A minibinder against the fluoride channel FluC

A tryptophan projects from one helix of FluC, the fluoride-specific ion channel of an Anaerolineales bacterium, offering a broad aromatic face and a ring NH that can donate a hydrogen bond. The site it belongs to is mostly helical and hydrophobic, with scattered polar side chains. Every structure and outcome described here comes from computer modelling of the interface, and none from measurement.

The target sequence is MQPYLAVAAGGAIGATLRFAVAQFTLNRWGSNLPWGTLAVNLVGSLLIGLCWQLFEKWQISPNQRVFLFVGIFGGFTTFSSYALESLRLLQEGRLQIGLIYMVGSNLGGLTAVFLGYLIGRLLAR

The starting 63-residue minibinder is DKQIEEFKKLLRFWLKILDEIEKAAENEKNKDAAKFAVDHQKELTHQSFAVLDEYEEEEEENQ

Computed backbone of the complex, before any changes:
């Protein structure tokens, strides 16, 4: 399979799942904070860290790598929505909430990658 | 503002941590996955700088 097709297929899956999460969080928790973007970035970061450890054991092919990382995780996580939503919070005069969201996203993402790495390490051993 | 500058200092610190993690991962057999994870977090940090810079620029125009 060509690497471009692998990325396209993974991206379609990832983006569709991101949209589903965004709709679910909007319906349950409203639009006060961008809960959908936070959720997909944290969960995606966790899964990226998990796969970081598991790849050694599974001997994943290059096409499988781009399908998963560039495709699914790339489509599932979102930097552009994070940036737009963060800027909008600041521009609306919600500086403290915007900064808390941005700190939470960065700290949460780093923590989630690390936790995923640790979990993967345990599962691989 | 002072809160924004403190957050920028934190972002710079996070970039340094990510650079050290990337250096440590160079000795691992799974370094491609490590690089993707690090690049993912670096991009988030870079987007955070861009948001803060855009906001500060807009505030200066409205002064």
């Amino acid at each position: 399979m060509q690497p471009y097709l692998a990325v396209a297929a993974g991206g379609a899956i990832g983006a569709t799942l991101r949209f589903a999460v965004a709709q679910f969080t909007l319906n349950r928790w409203g639009s006060n904070l961008p809960w959908g973007t936070l959720a997909v970035n944290l969960v995606g970061s966790l899964l990226i860290g998990l796969c970081w450890q598991l790849f050694e054991k599974w001997q994943i092919s290059p096409n499988q790598r781009v399908f998963l990382f560039v495709g699914i995780f790339g489509g599932f996580t979102t930097f552009s929505s994070y940036a737009l939503e963060s800027l909008r919070l600041l521009q609306e005069g919600r500086l403290q909430i915007g900064l808390i969201y941005m700190v939470g996203s960065n700290l949460g993402g780093l923590t989630a990658v690390f936790l995923g790495y640790l979990i993967g390490r345990l599962l691989a051993r | 503002d002072k809160q924004i500058e403190e957050f920028k200092k934190l972002l710079r610190f996070w970039l340094k941590i990510l650079d050290e993690i990337e250096k440590a991962a160079e000795n691992e057999k799974n370094k491609d996955a490590a690089k993707f994870a690090v690049d993912h977090q670096k991009e988030l940090t870079h987007q955070s700088f861009a948001v803060l810079d855009e906001y500060e620029e807009e505030e200066e125009e409205n002064q």

The binder's second helix makes most of the initial contacts, running from the target's tryptophan, W52, past F79 and Y82 to L90. Its first helix lies against the target around V103 and N106. Each candidate alters the current lead, initially the starting design, and is compared with it. All substitutions are in the binder.

The first candidate combines Q47Y and L52W. The binder's Q47 rests on the target's F79, Y82 and A83, and its L52 on M102. With these substitutions, predicted affinity falls sharply, and the pair is discarded. No reliable bound arrangement emerges. The larger rings may crowd the helix off the surface, but neither can be blamed individually.

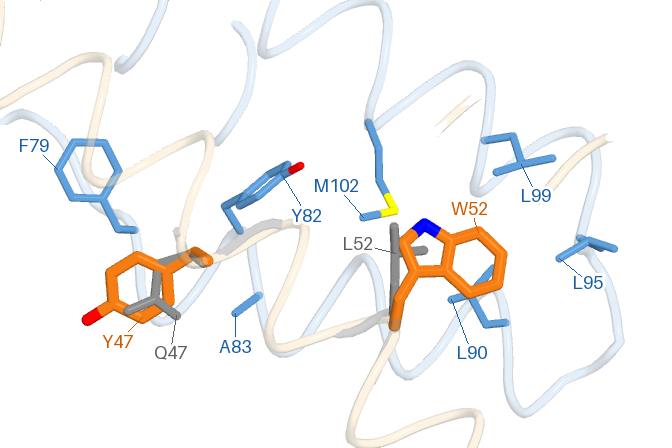
Q47Y and L52W near the target's F79, Y82, A83 and M102, with old side chains in gray, new ones in orange and target residues in blue. Throughout, dashed lines are the polar contacts of just the one model drawn; the text follows the consensus of the predictions, so the two can differ.

L10F changes a leucine in the first helix that has no consistent contact with the target. As long as it is included, the binder is predicted to outbind the starting design, so this becomes the current lead. The phenylalanine lies against the target's L107, while the binder's F7 reaches L99 and its I21 reaches L110. The ring probably spans a gap that leucine leaves open, outweighing a lost hydrogen bond between the binder's H40 and the target's S45.

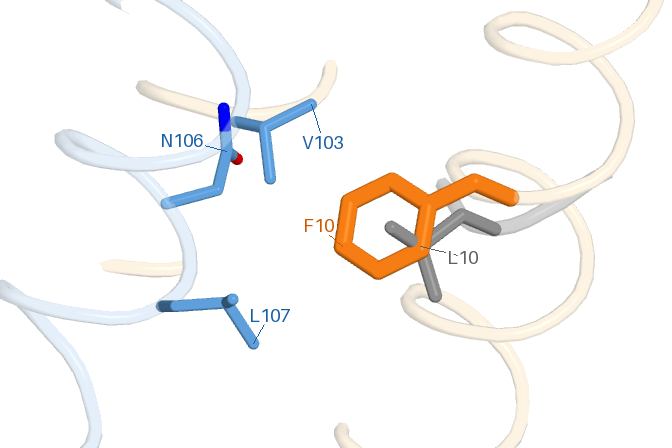
L10F with the target's V103, N106 and L107.

A33W replaces an alanine that touches the target's W52 and F69. Should the binder carry it, affinity is expected to hold steady, and the lead is unchanged. The indole spreads over those residues and onto C51, F55, I60, L68 and F73. However, the binder's N30 loses its hydrogen bond to the target's R65, and its F36 leaves V70. The added packing may be offset by disturbance to its neighbors.

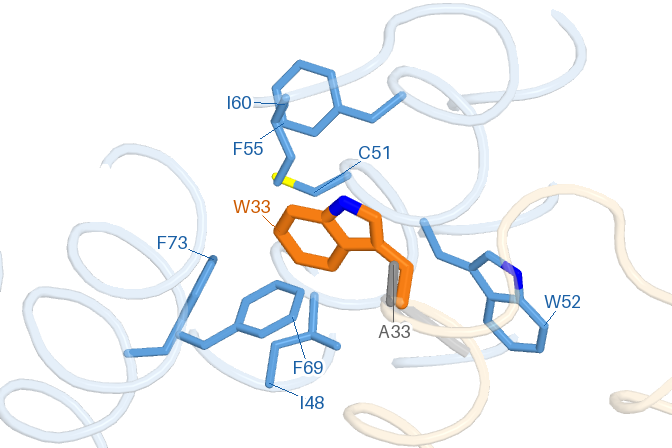
A33W among the target's W52, F55, I60, F69 and F73.

W14K exchanges a tryptophan that lies across the target's N106, L107 and L110. The computed outcome for engagement of the target is an improvement, and the substitution is kept. The lysine stays against L110 and hydrogen-bonds to N106, which the binder's F10 and L11 now also touch. Lysine plausibly suits this mixed patch because its carbon chain can lie along a leucine while its amine meets the asparagine's oxygen.

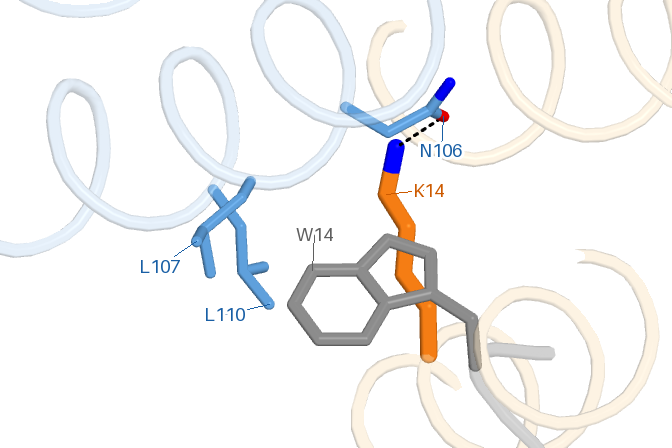
W14K beside the target's N106, L107 and L110.

A33I returns to the alanine that contacts the target's W52 and F69. The modelled interaction between the target and this variant benefits, making it the current lead. Isoleucine retains both contacts and adds F55 and R65, and the binder's D32 forms a salt bridge with R65. A medium-sized hydrophobic group seems to fill this aromatic corner while leaving room for the polar pairing with R65 that tryptophan disrupts.

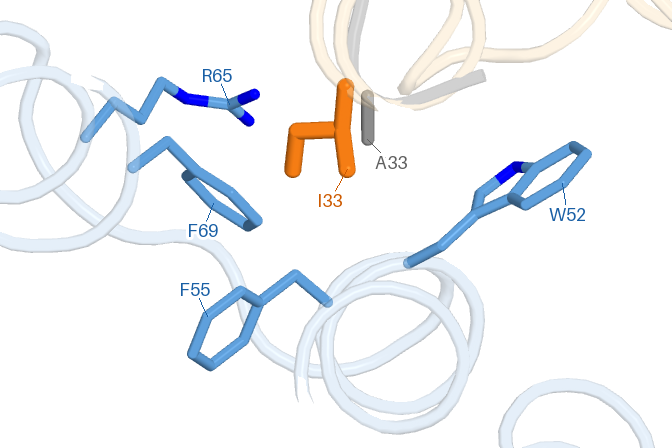
A33I with the target's W52, F55, R65 and F69.

Next door, the binder's A34 rests its methyl group on the target's W52. When the binder is modified through A34G, its predicted affinity holds steady, and alanine stays. Glycine only grazes W52, while the binder's E28 gains a hydrogen bond to the target's Y117. Either the methyl contributes little or the new bond compensates for it.

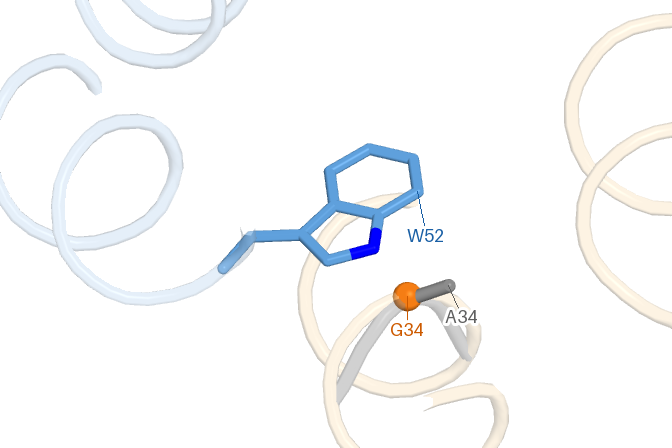
A34G next to the target's W52.

L44H alters a leucine set against the target's F79, Y82 and N106. With it included, the binder is expected to track the current lead closely, so it is not adopted. Histidine keeps these contacts and also touches S105, though without a hydrogen bond. Other contacts shift in both directions. The position apparently tolerates a polar side chain, but polarity alone brings no gain.

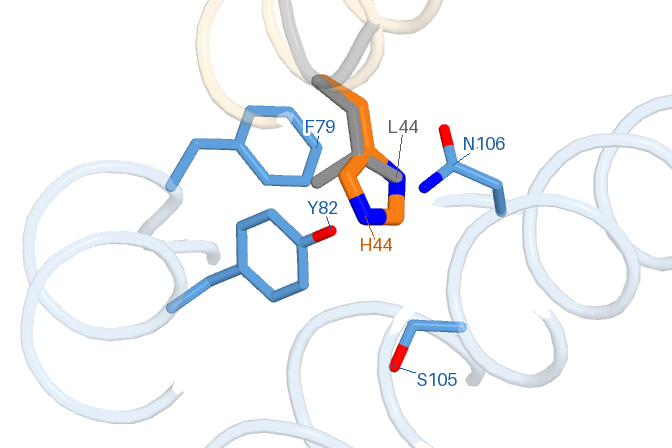
L44H among the target's F79, Y82, S105 and N106.

The binder's loop residue E28 hydrogen-bonds to the target's W52 and sits near the similarly charged E56. Should the binder carry E28D, its predicted affinity stays level, and glutamate is retained. The shorter aspartate scarcely reaches W52, and the binder's A37 also loses touch with that ring. Relief of charge repulsion may balance the lost hydrogen bond.

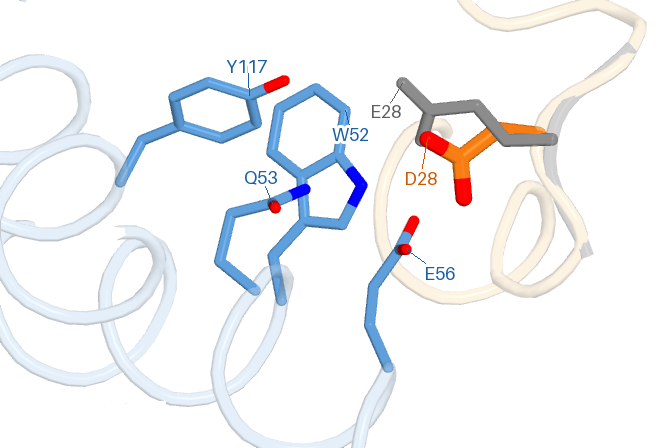
E28D near the target's W52, E56 and Y117.

V51Y replaces a valine nestled among the target's A83, S86, L87 and M102. The predicted outcome is a large loss, and the candidate is dropped. The model cannot place this binder on the target with confidence, so there are no new contacts to inspect. A hollow that accommodates valine is probably too tight for a tyrosine ring.

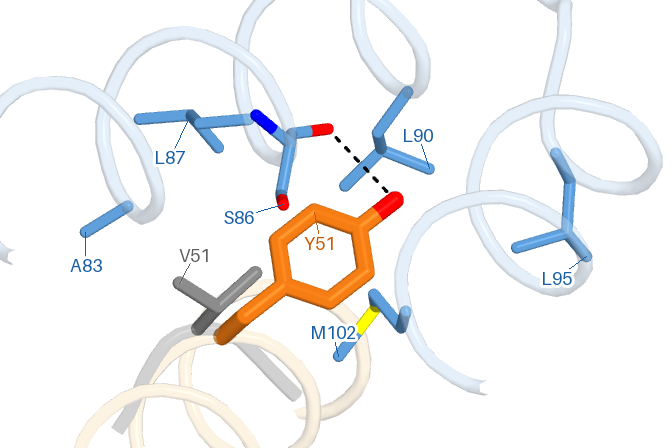
V51Y with the target's A83, S86, L87 and M102.

L44E and E59Q arrive together. The binder's L44 contacts the target's F79, Y82 and N106, whereas its E59 has no lasting partner. The computed interaction benefits, and both substitutions enter the current lead. E44 preserves the leucine's contacts and hydrogen-bonds to the target's S105, which histidine merely touches, while Q59 remains unengaged. The new bond is a plausible explanation, but neither substitution is tested alone, and removing the charge at position 59 could also matter.

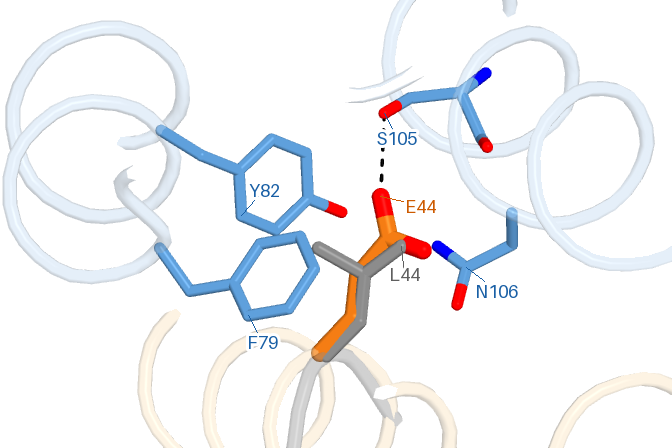
L44E among the target's F79, Y82, S105 and N106.

The binder's F36 sits against a hydrophobic patch formed by the target's I48, F69 and V70. Modified through F36R, the binder falls in predicted affinity, so phenylalanine stays. Of that patch, arginine touches only F69. A flexible, charged side chain is likely a poor replacement for a flat ring on a surface that offers it no polar partner.

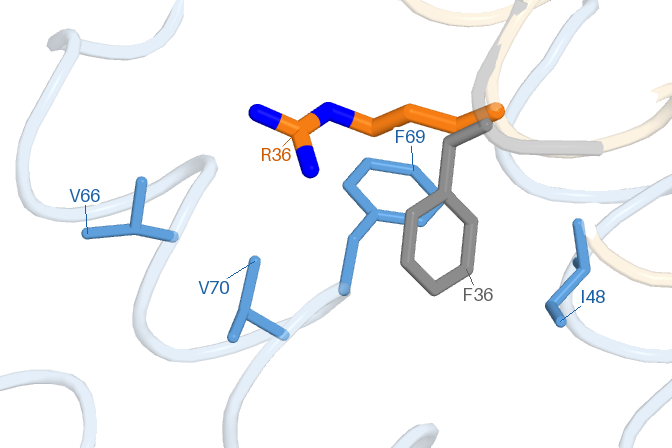
F36R facing the target's I48, F69 and V70.

I4V shortens an isoleucine that touches the target's L99. As long as it is included, the binder is predicted to match the current lead, which stands. Valine only brushes L95 and L99, and the binder's Q3 loses its hydrogen bond to the target's Q96. These contacts at the end of the helix appear to contribute little.

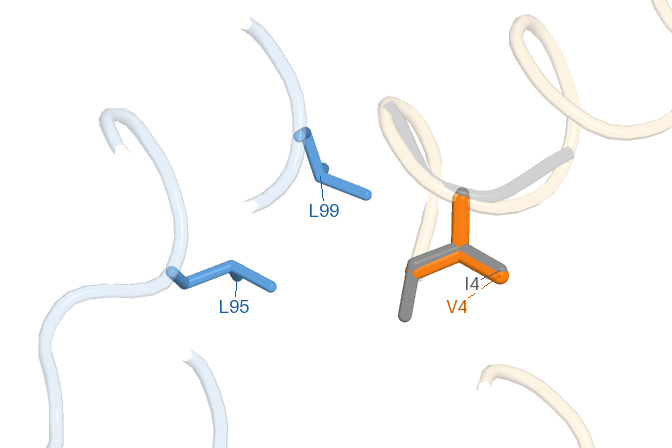
I4V near the target's L95 and L99.

Q3M replaces that glutamine, which touches the target's L99 besides bonding to Q96. Should the binder carry it, affinity is expected to remain about the same, and it is set aside. Methionine gives up the hydrogen bond and lies against L95 and L99. Polar and hydrophobic contacts seem roughly interchangeable at this edge.

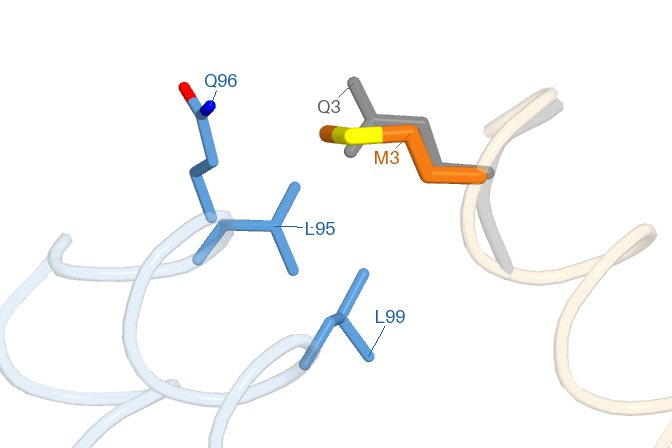
Q3M with the target's L95, Q96 and L99.

I4F enlarges the isoleucine resting on the target's L99. The modelled outcome for engagement is essentially no change, and isoleucine remains. The ring finds no partner beyond L99. Elsewhere, the binder's Y55 gains contact with the target's Q91, and its K14 sits less closely on N106. Together with the valine result, this suggests that side-chain size matters little at position 4.

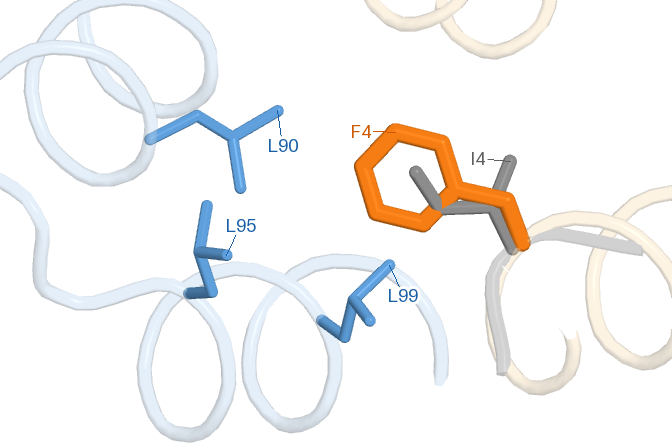
I4F near the target's L90, L95 and L99.

F7L changes a phenylalanine lying on the target's M102 and V103. The predicted interaction with the target is unaffected, so the lead keeps F7. Leucine reaches the same residues, suggesting that this spot calls for hydrophobic cover and has no particular need for an aromatic ring.

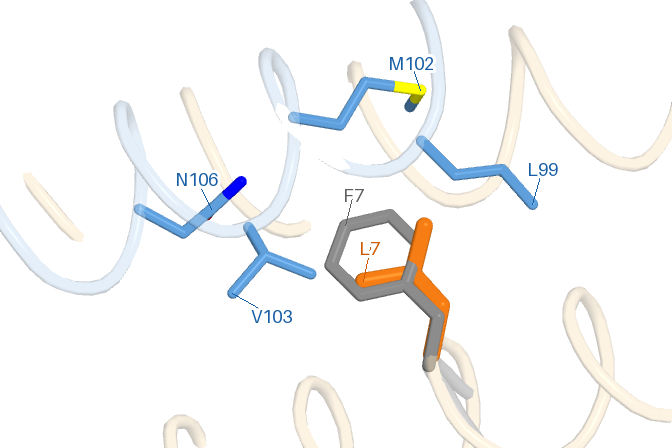
F7L with the target's L99, M102, V103 and N106.

A34I revisits the alanine that abuts the target's W52. With this modification, computed affinity falls, and the candidate is rejected. Isoleucine still touches W52, but the binder's I21 loses contact with the ring and its E28 loses the hydrogen bond to it. The bond from the binder's Q3 to Q96 also disappears. Since glycine is tolerated, the likely problem is bulk that pushes neighboring residues away from the tryptophan.

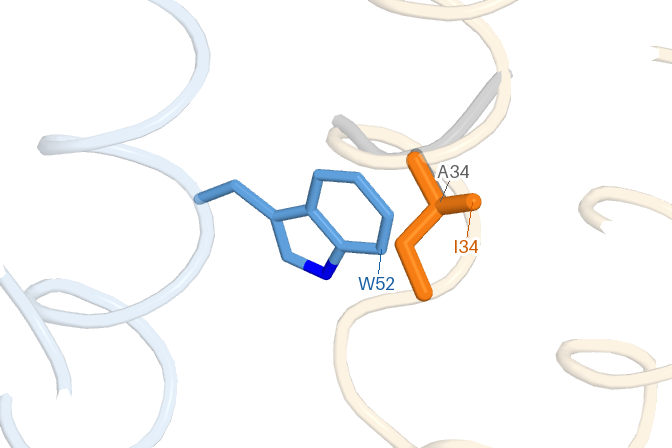
A34I against the target's W52.

E58Y replaces a glutamate that touches and hydrogen-bonds to the target's Q91. With it included, the binder is expected to keep pace with the current lead, and glutamate stays. Tyrosine leans on Q91 without the bond, and the binder's Y55 joins it there, while its I4 leaves L99. Packing may make up for the lost polar contact.

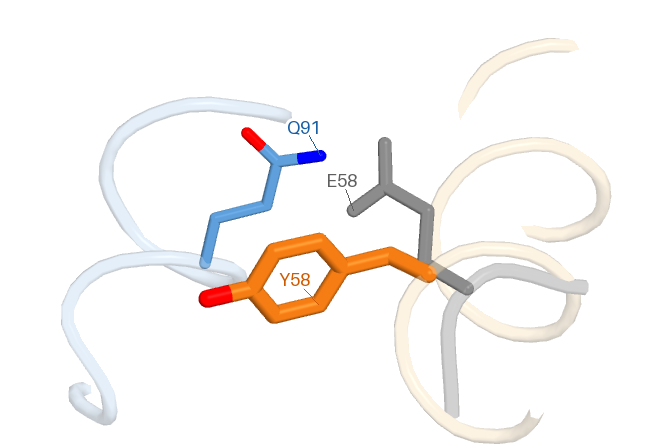
E58Y beside the target's Q91.

The best design overall carries L10F, W14K, A33I, L44E and E59Q. It is predicted to bind far better than the starting design, with a confidently modelled interface.

Its sequence is DKQIEEFKKFLRFKLKILDEIEKAAENEKNKDIAKFAVDHQKEETHQSFAVLDEYEEEQEENQ

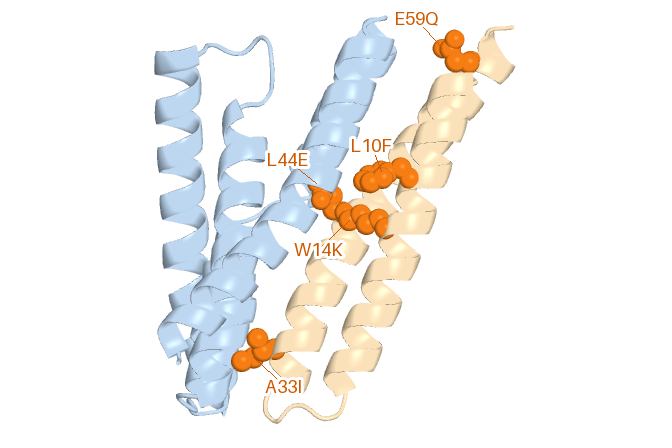
The final complex, with the target in pale blue, the binder in pale orange and side chains that differ from the start as orange spheres.

The predictions favor a binder whose second helix carries the interface with closely fitted side chains. Around the target's W52 and F69, they favor a medium hydrophobic residue such as isoleucine at binder position 33, a small residue at 34 and phenylalanine at 36, with the binder's N30 and D32 pairing with the target's R65. Farther along, they favor a compact valine at 51 in the hollow by the target's A83 and L87.

Near the target's S105 and N106, the predictions favor side chains that combine packing with hydrogen bonding: lysine at binder position 14 and, with the caveat that it is only tested alongside E59Q, glutamate at 44. Phenylalanine at 10 supplies cover for the target's L107. Position 7 accepts either leucine or phenylalanine, and positions 3, 4, 28 and 58 tolerate the alternatives tried. The predictions weigh against branched bulk at 34, arginine at 36, tyrosine at 51, and tyrosine at 47 combined with tryptophan at 52.